Substitutions in an antibody Fv against an S24/S26 family peptidase

The target is an S24/S26 family peptidase from Aureispira, possibly a single domain of it: MNNLAFYIQGNSMAPTISNGDMVICRELEPFESIEENELYAIITTSGIVMVKRIQKVRRNGNSQIIQLKLADDNQPEKSAFKIPTCNIRTLLKVEEKLTATA

The starting heavy and light chains, each numbered sequentially, are: VH: EVQLVESGGGVVQPGRSLRLSCAASGFTVSDYGMHWVRQAPGKGPEWVAVIASGRGKTHSADSVKGRFTISRDNSFNTLYLQMNSLGPEDTAVYYCARRRSLLGLGFFSTAFDFWGQGTLVTVSS VL: QSVLTQPPSVSGAPGQRVTISCTGSSSNIGAVNPVHWYQQLPGRAPKLLIFDYSNRHSGVPDRFSGSKSGTSASLAITGLQTEDEAYYYCQSWDSSLRAYVFGGGTKVTVL

The two are predicted to dock like this:
């Protein structure tokens, strides 16, 4: 199983994902659609790892993705920001959440 | 050690079907994008089909769409290619290939880091 | 016809440098999709040499190198050796075709 797991710090994705939860991710093939309003893990070229909801996918004339609009689930309108794909090293689909145990 | 071993090639008449197998060892096939790539005599390789890691979404080249189906059996760690309605244009050596993991490079990985030795399919009347 | 264009052959004496070009279009190399290079010895399967334009795959000698310019990529072999005589293929992803695409191949001959 080629799964990637990340522990979540903070509550930016609450109530969907809470502090201490683990997300399980997978790599995408180039033919796969990136789905708006779904959860993804983003690793930036500077090495920052974040989990966000993709609100919007912007494409050029060759159907290449050039920009993503990302948001936190706890404040989806106020947190929204755009990131060009040249600043993204890796995009992973969030497949599962494992909730922290008490 | 990673190994990929194709089998099931042979000579078939036009319009017939054939199923290719690729036995994998040294890694788990469901962890990688797995591909079929063919090479007609004297020509460069032509990508045929992919099955993605995990859930196993598939995609195939327009030249084989509707005729060829890629699949895998995780319990036998084996990749398959079902080829229907074969024509002379399908004559080639068929390779299974593993997509390189993208971690650390690029938005999507598109390189094939391991290939089998291939199995020859000849469609001849 | 191959989506990526390569010269059909190049040649060089032992110890010399040869360069193989790979020319694409706006939907593959010009779309900043990665380019990869493979060596195919006679009767053998292709073997990954260079991925993502310039990164050598494990076990590949440093006399193999790759580069990019615009809608083209290039493979260079320095210190040419007799065992380098083979076919070399470039490969990328084409966003319009939604397909992995290869060059037609370049035969390297060691004189």

All structures and binding effects here are computed estimates that only experiments could confirm.

Round 1 makes light Tyr100Val, replacing a tyrosine that hydrogen-bonds to target Glu29 and lies against Pro30. The prediction flags it as possibly neutral for affinity. Valine makes no lasting contact, but heavy Ala52 reaches target Phe31 amid other shifts, which may offset the loss.

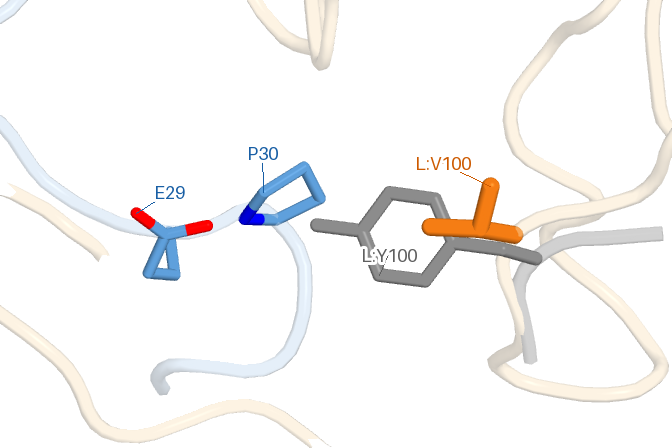
Light Tyr100Val beside target Glu29 and Pro30, with the old side chain gray, the new one orange and target residues blue. Each close-up shows one of several predicted models, with close polar atoms joined by dashes; the text follows the consensus of the predictions, so the two can differ.

Round 2 shortens the same tyrosine further with light Tyr100Ala. Against the target, this variant is predicted to perform on par with the current lead, still the starting design. Heavy His35 now hydrogen-bonds to target Glu29 and heavy Thr110 meets Pro30, so neighbors seem able to cover for the missing ring.

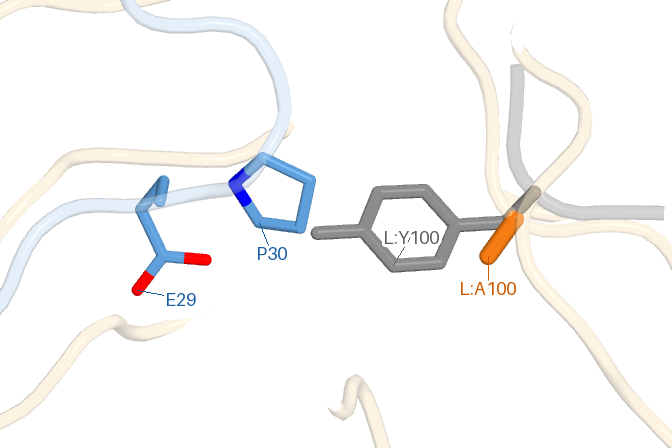
Light Tyr100Ala beside target Glu29 and Pro30.

Round 3 tries heavy Arg99Ser, removing an arginine in CDR-H3 that forms salt bridges with target Glu27 and Glu29. The substitution renders the binder far less potent in the prediction, and no reliable complex emerges. Short, uncharged serine probably leaves these acidic side chains without the partner that anchors them.

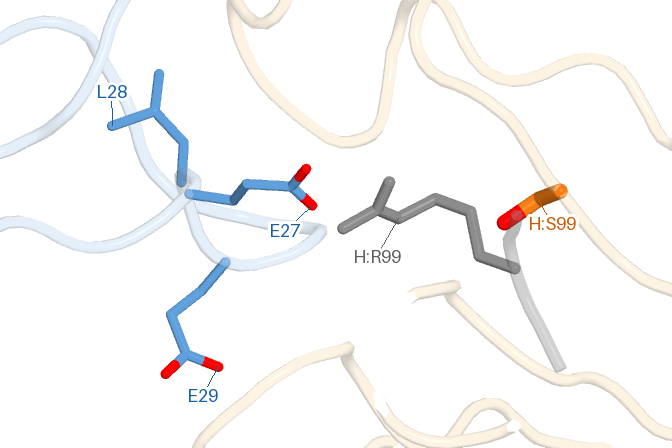
Heavy Arg99Ser with target Glu27, Leu28 and Glu29.

Round 4 combines heavy Leu102Gly and Phe108Trp. The leucine rests on target Glu27 and bonds to it through its backbone, while the phenylalanine covers Leu28, Glu29 and Pro30. The pair is flagged for a possible affinity gain and becomes the current lead. Glycine only grazes Glu27, tryptophan finds no consistent partner, and heavy Ser101 gains a hydrogen bond to target Asn2. These contacts do little to explain the gain, and neither substitution can be credited alone.

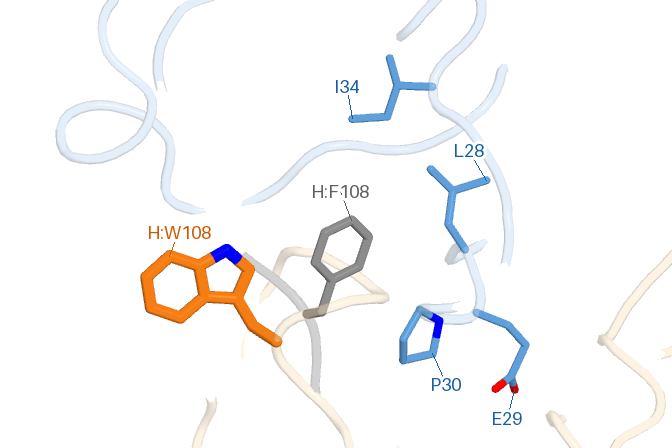
Heavy Phe108Trp with target Leu28, Glu29, Pro30 and Ile34.

Round 5 makes heavy Tyr32Gly, Arg99Lys and Gly106Tyr, with light Tyr100His. Heavy Tyr32 and Gly106 only brush target Asn2 and Glu27, respectively, while heavy Arg99 and light Tyr100 make their original contacts. The variant is expected to match the current lead, which stays. Lysine keeps the salt bridges and adds a hydrogen bond to the backbone of target Leu28, suggesting that a long, positive side chain is what matters. Histidine retains only the Pro30 contact, and the other new residues scarcely engage.

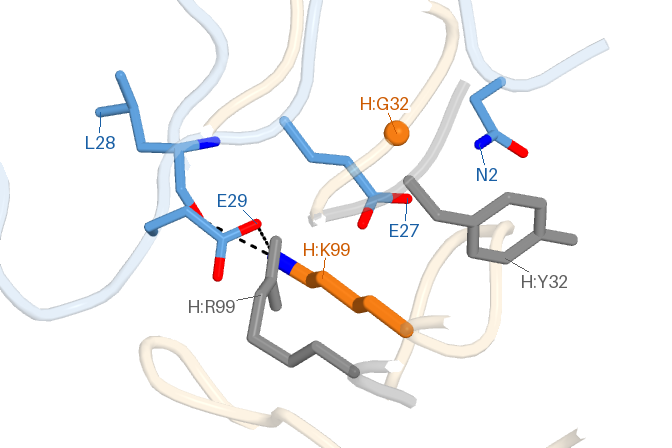
Heavy Arg99Lys and Tyr32Gly with target Asn2, Glu27, Leu28 and Glu29.

Round 6 pairs heavy Asp31Arg with Ser53Gln. The aspartate touches target Asn2 and bonds to it through its own backbone; the serine skims Arg26 and Glu27. Together they leave predicted potency about unchanged. Arginine keeps the backbone bond, which needs no particular side chain. Glutamine settles against target Arg26 and Glu27 and bonds to the latter's backbone, with no evident net benefit.

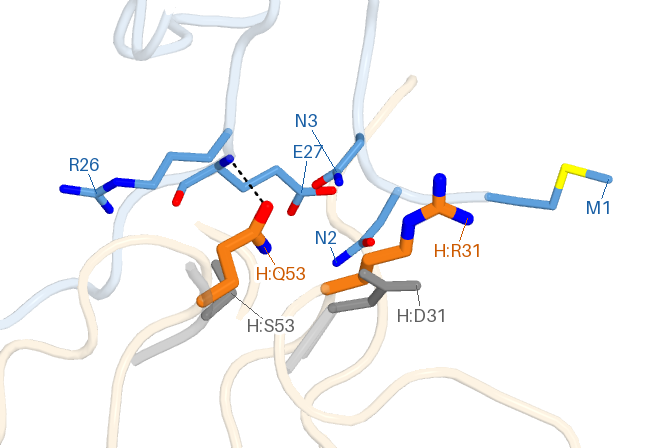
Heavy Ser53Gln and Asp31Arg with target Met1, Asn2, Arg26 and Glu27.

Round 7 makes heavy Phe107Gln, replacing a ring that sits on target Ile34 and Leu91. It is flagged as possibly making no difference to affinity and is not kept. Glutamine holds no stable contact, but heavy Tyr32 picks up target Met1, perhaps compensating for the lost hydrophobic packing.

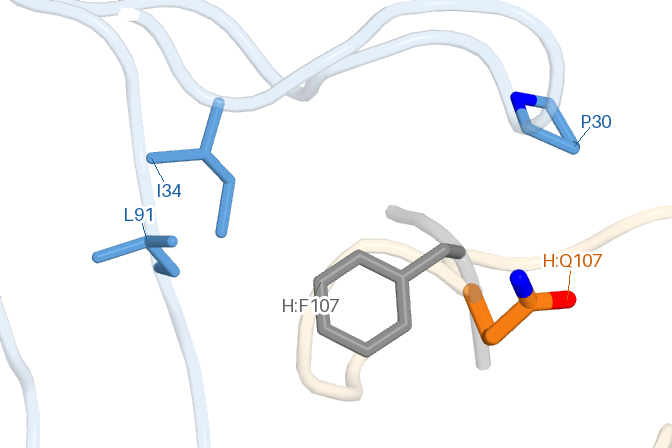
Heavy Phe107Gln with target Pro30, Ile34 and Leu91.

Round 8 combines heavy Arg99His and light Tyr100Phe, altering the salt bridges to target Glu27 and Glu29 and the hydroxyl that bonds to Glu29. The variant is predicted to perform far worse than the current lead, with no trustworthy binding arrangement. Since light position 100 tolerates other replacements, the likelier cause is histidine, which is shorter than arginine and mostly uncharged at neutral pH.

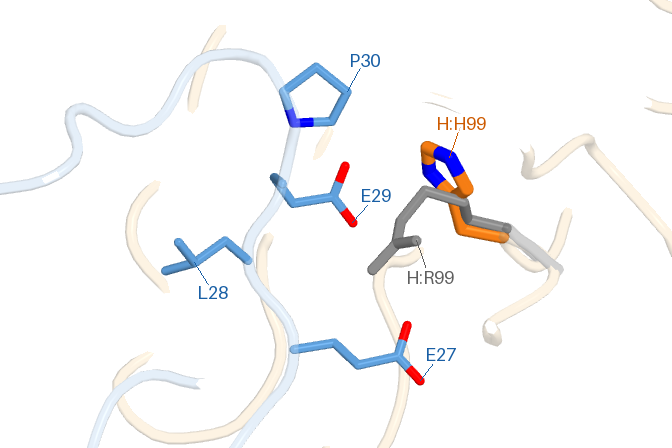
Heavy Arg99His, laid onto the earlier design's pose, with target Glu27, Leu28, Glu29 and Pro30.

Round 9 tries heavy Gly102Trp, where glycine has only slight contact with target Glu27. This makes the binder less potent in the model. Tryptophan bonds to Glu27 through its backbone but gains no packing, and heavy Arg55 ends up near the similarly charged target Lys93. That repulsion, or the loss of glycine's flexibility, may be the cost.

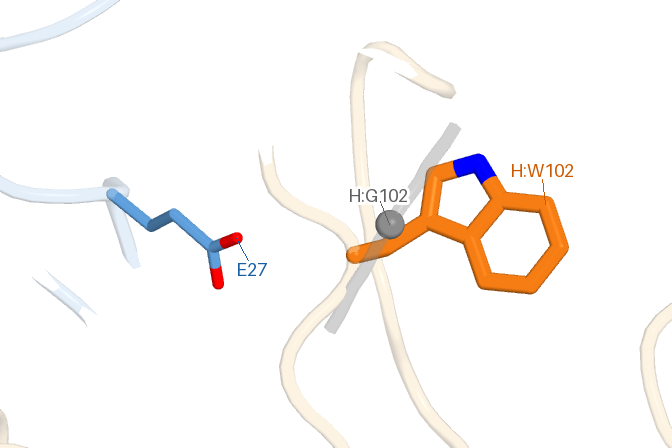
Heavy Gly102Trp beside target Glu27.

Round 10 makes heavy Tyr32Ile in CDR-H1, where the tyrosine hardly reaches target Asn2. The prediction flags a possible affinity gain, and this becomes the current lead. Isoleucine has no persistent contact itself. However, the backbone of heavy Gly33 now bonds to target Glu29, heavy Ser53 bonds to the Glu27 backbone, and heavy Leu103 meets Thr90. The benefit seems indirect, with the loops seating better around the acidic patch.

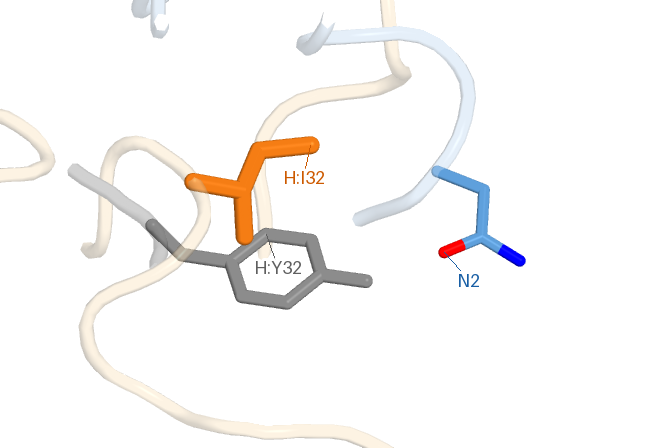
Heavy Tyr32Ile beside target Asn2.

Round 11 applies heavy Phe107Gln to this lead, in which the ring contacts target Ile34, Ile88 and Leu91. The variant is predicted to perform worse than the current lead. Glutamine merely brushes target Thr85 and Arg89, and heavy Ser53 loses its backbone partner. The ring now also covers Ile88, which may be why removing it costs more than in round 7.

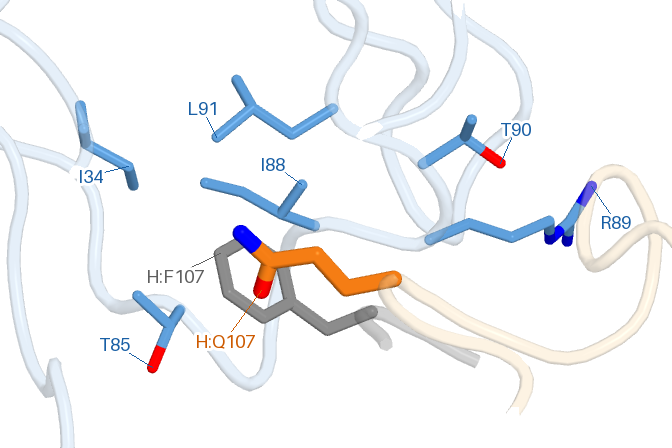
Heavy Phe107Gln with target Ile34, Thr85, Ile88, Arg89 and Leu91.

Round 12 joins heavy Val50Met and Gly102Lys. Valine lies against target Glu29 and Phe31, and the glycine backbone now bonds to Glu27. The pair renders the binder far less potent by prediction. Methionine keeps valine's partners and lysine adds contacts with target Glu27 and Leu28, yet everything heavy Gly33, Ser53 and Leu103 gained in round 10 disappears. Added bulk at either position may unseat the loops.

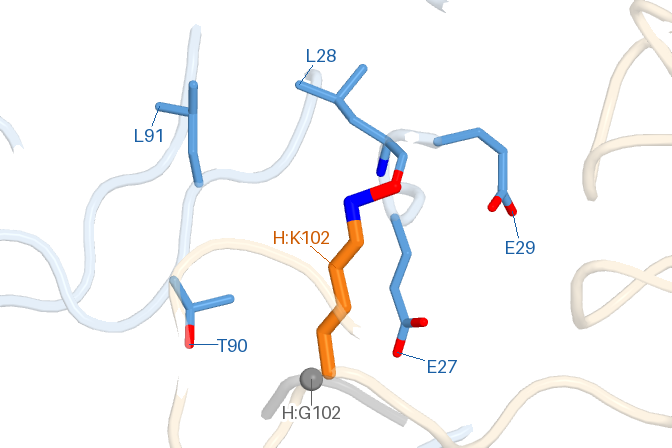
Heavy Gly102Lys with target Glu27, Leu28, Glu29 and Thr90.

Round 13 makes heavy Ser53Arg, Leu103Pro and Trp108Phe, with light Ala31Asn. On the target, the serine bonds to the Glu27 backbone, the leucine touches Leu4 and Thr90, the tryptophan now spans Leu28 to Pro30 and Ile34, and the alanine meets Gln64. The set is flagged for a possible large loss of affinity. Arginine gives up serine's bond and lies against the positive target Arg26, proline loses Leu4, and phenylalanine trades Leu28 and Ile34 for Ile65. Asparagine adds a bond to Gln64. Charge repulsion or a stiffened CDR-H3 could be responsible, but the effects cannot be separated.

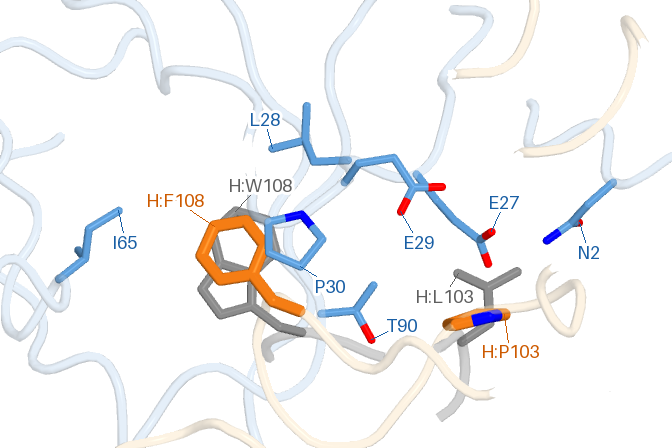
Heavy Trp108Phe and Leu103Pro with target Leu28, Glu29, Pro30, Ile65 and Thr90.

Round 14 makes light Ala31Gly, removing a methyl group that rests on target Gln64. The variant is predicted to outperform the current lead and replaces it. Glycine hardly contacts Gln64, but light Ser26 gains hydrogen bonds to target Asn62 and light Ser27 settles against it. A smaller, more flexible residue probably lets CDR-L1 fit this target loop more closely.

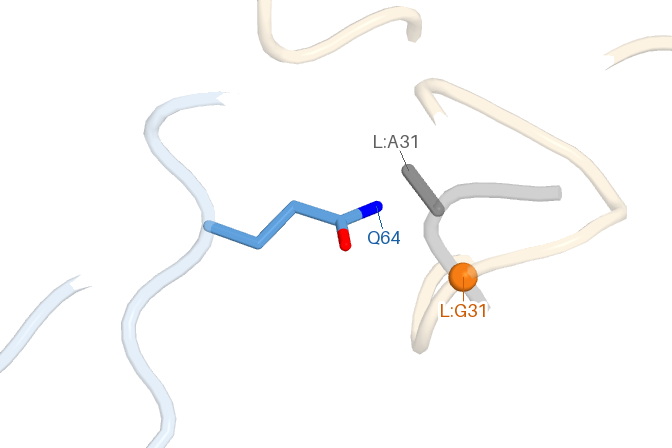
Light Ala31Gly beside target Gln64.

Round 15 pairs heavy Phe107Leu with light Ser27Lys. The phenylalanine now touches target Thr85, Ile88 and Leu91; the serine touches Asn62 and bonds to Gln64 through its backbone. The binder comes out neither more nor less potent in the prediction, so the lead stays. Leucine keeps the ring's partners and adds Ile65, while lysine preserves serine's contacts. An aromatic ring appears unnecessary for covering this patch.

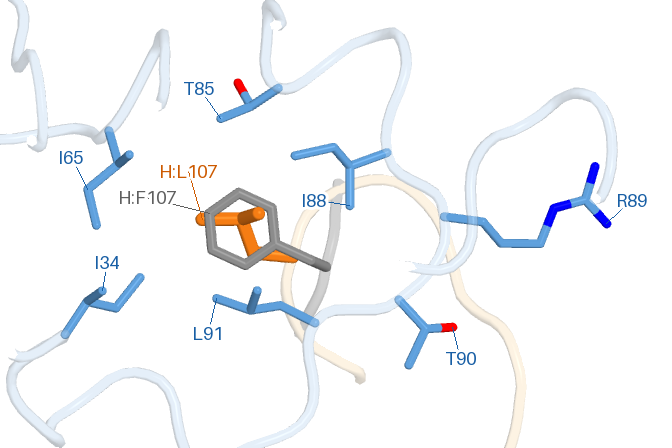
Heavy Phe107Leu with target Ile65, Thr85, Ile88 and Leu91.

Round 16 combines heavy Lys57Ser, Leu105Gly and Phe107Gln with light Asn33Tyr. The lysine touches target Phe31, the leucine has no regular partner, the phenylalanine covers Thr85, Ile88 and Leu91, and the asparagine grazes Gln64. The set is flagged for a possible affinity gain and becomes the current lead. Serine keeps Phe31 and glycine brushes Arg89. Glutamine now touches target Thr45 and bonds to the backbones of Cys86 and Ile88. Heavy Trp108 leaves the Leu28 to Pro30 stretch to bond with the backbones of Thr85 and Ile88, while the new tyrosine covers Pro30. Glutamine alone did not help earlier leads, so the gain may depend on this joint rearrangement of CDR-H3.

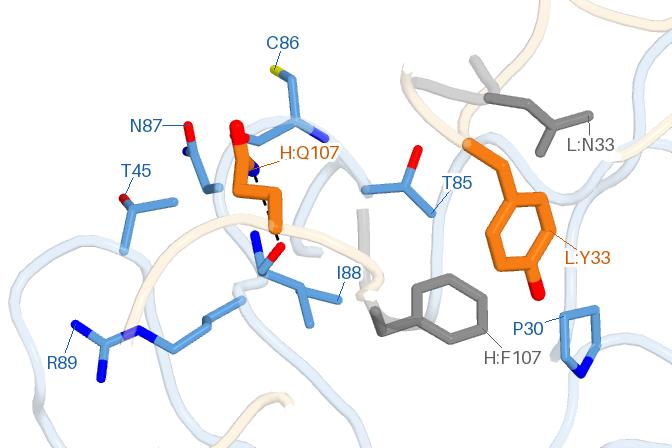
Heavy Phe107Gln and light Asn33Tyr, with the old binder laid onto the new pose, near target Pro30, Thr45, Cys86 and Ile88.

This design is the best overall and is predicted to bind far better than the start, with a confidently modelled interface. It carries heavy Tyr32Ile, Lys57Ser, Leu102Gly, Leu105Gly, Phe107Gln and Phe108Trp, plus light Ala31Gly and Asn33Tyr: VH: EVQLVESGGGVVQPGRSLRLSCAASGFTVSDIGMHWVRQAPGKGPEWVAVIASGRGSTHSADSVKGRFTISRDNSFNTLYLQMNSLGPEDTAVYYCARRRSGLGGGQWSTAFDFWGQGTLVTVSS VL: QSVLTQPPSVSGAPGQRVTISCTGSSSNIGGVYPVHWYQQLPGRAPKLLIFDYSNRHSGVPDRFSGSKSGTSASLAITGLQTEDEAYYYCQSWDSSLRAYVFGGGTKVTVL

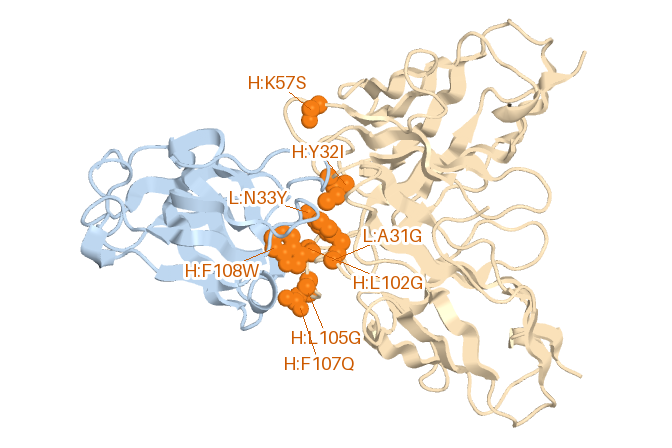
The final complex, with the target pale blue, the binder pale orange and side chains that differ from the start as orange spheres.

Above all, the predictions favor a long, positive side chain at heavy 99, arginine or apparently lysine, facing target Glu27 and Glu29. Around it they favor compact residues that hydrogen-bond to this acidic stretch, namely heavy Gly33, Ser53, Ser101 and Gly102, with isoleucine at heavy 32. Target Pro30 and Phe31 are covered by heavy Val50 and His59 and light Tyr33, Trp93 and Tyr100, although that last tyrosine is replaceable. Glycine at light 31 seems to help the nearby serines engage target Asn62 and Gln64.

The target surface from Thr85 to Leu91 accepts either phenylalanine or leucine packing from heavy 107, or backbone hydrogen bonds from heavy Gln107 and Trp108 in the rearranged loop. The predictions argue against losing the charge at heavy 99, adding bulk at heavy 102, and making heavy 107 polar without accompanying changes. More tentatively, they discourage a larger heavy 50, arginine at heavy 53 beside target Arg26, and proline at heavy 103, each seen only in combination.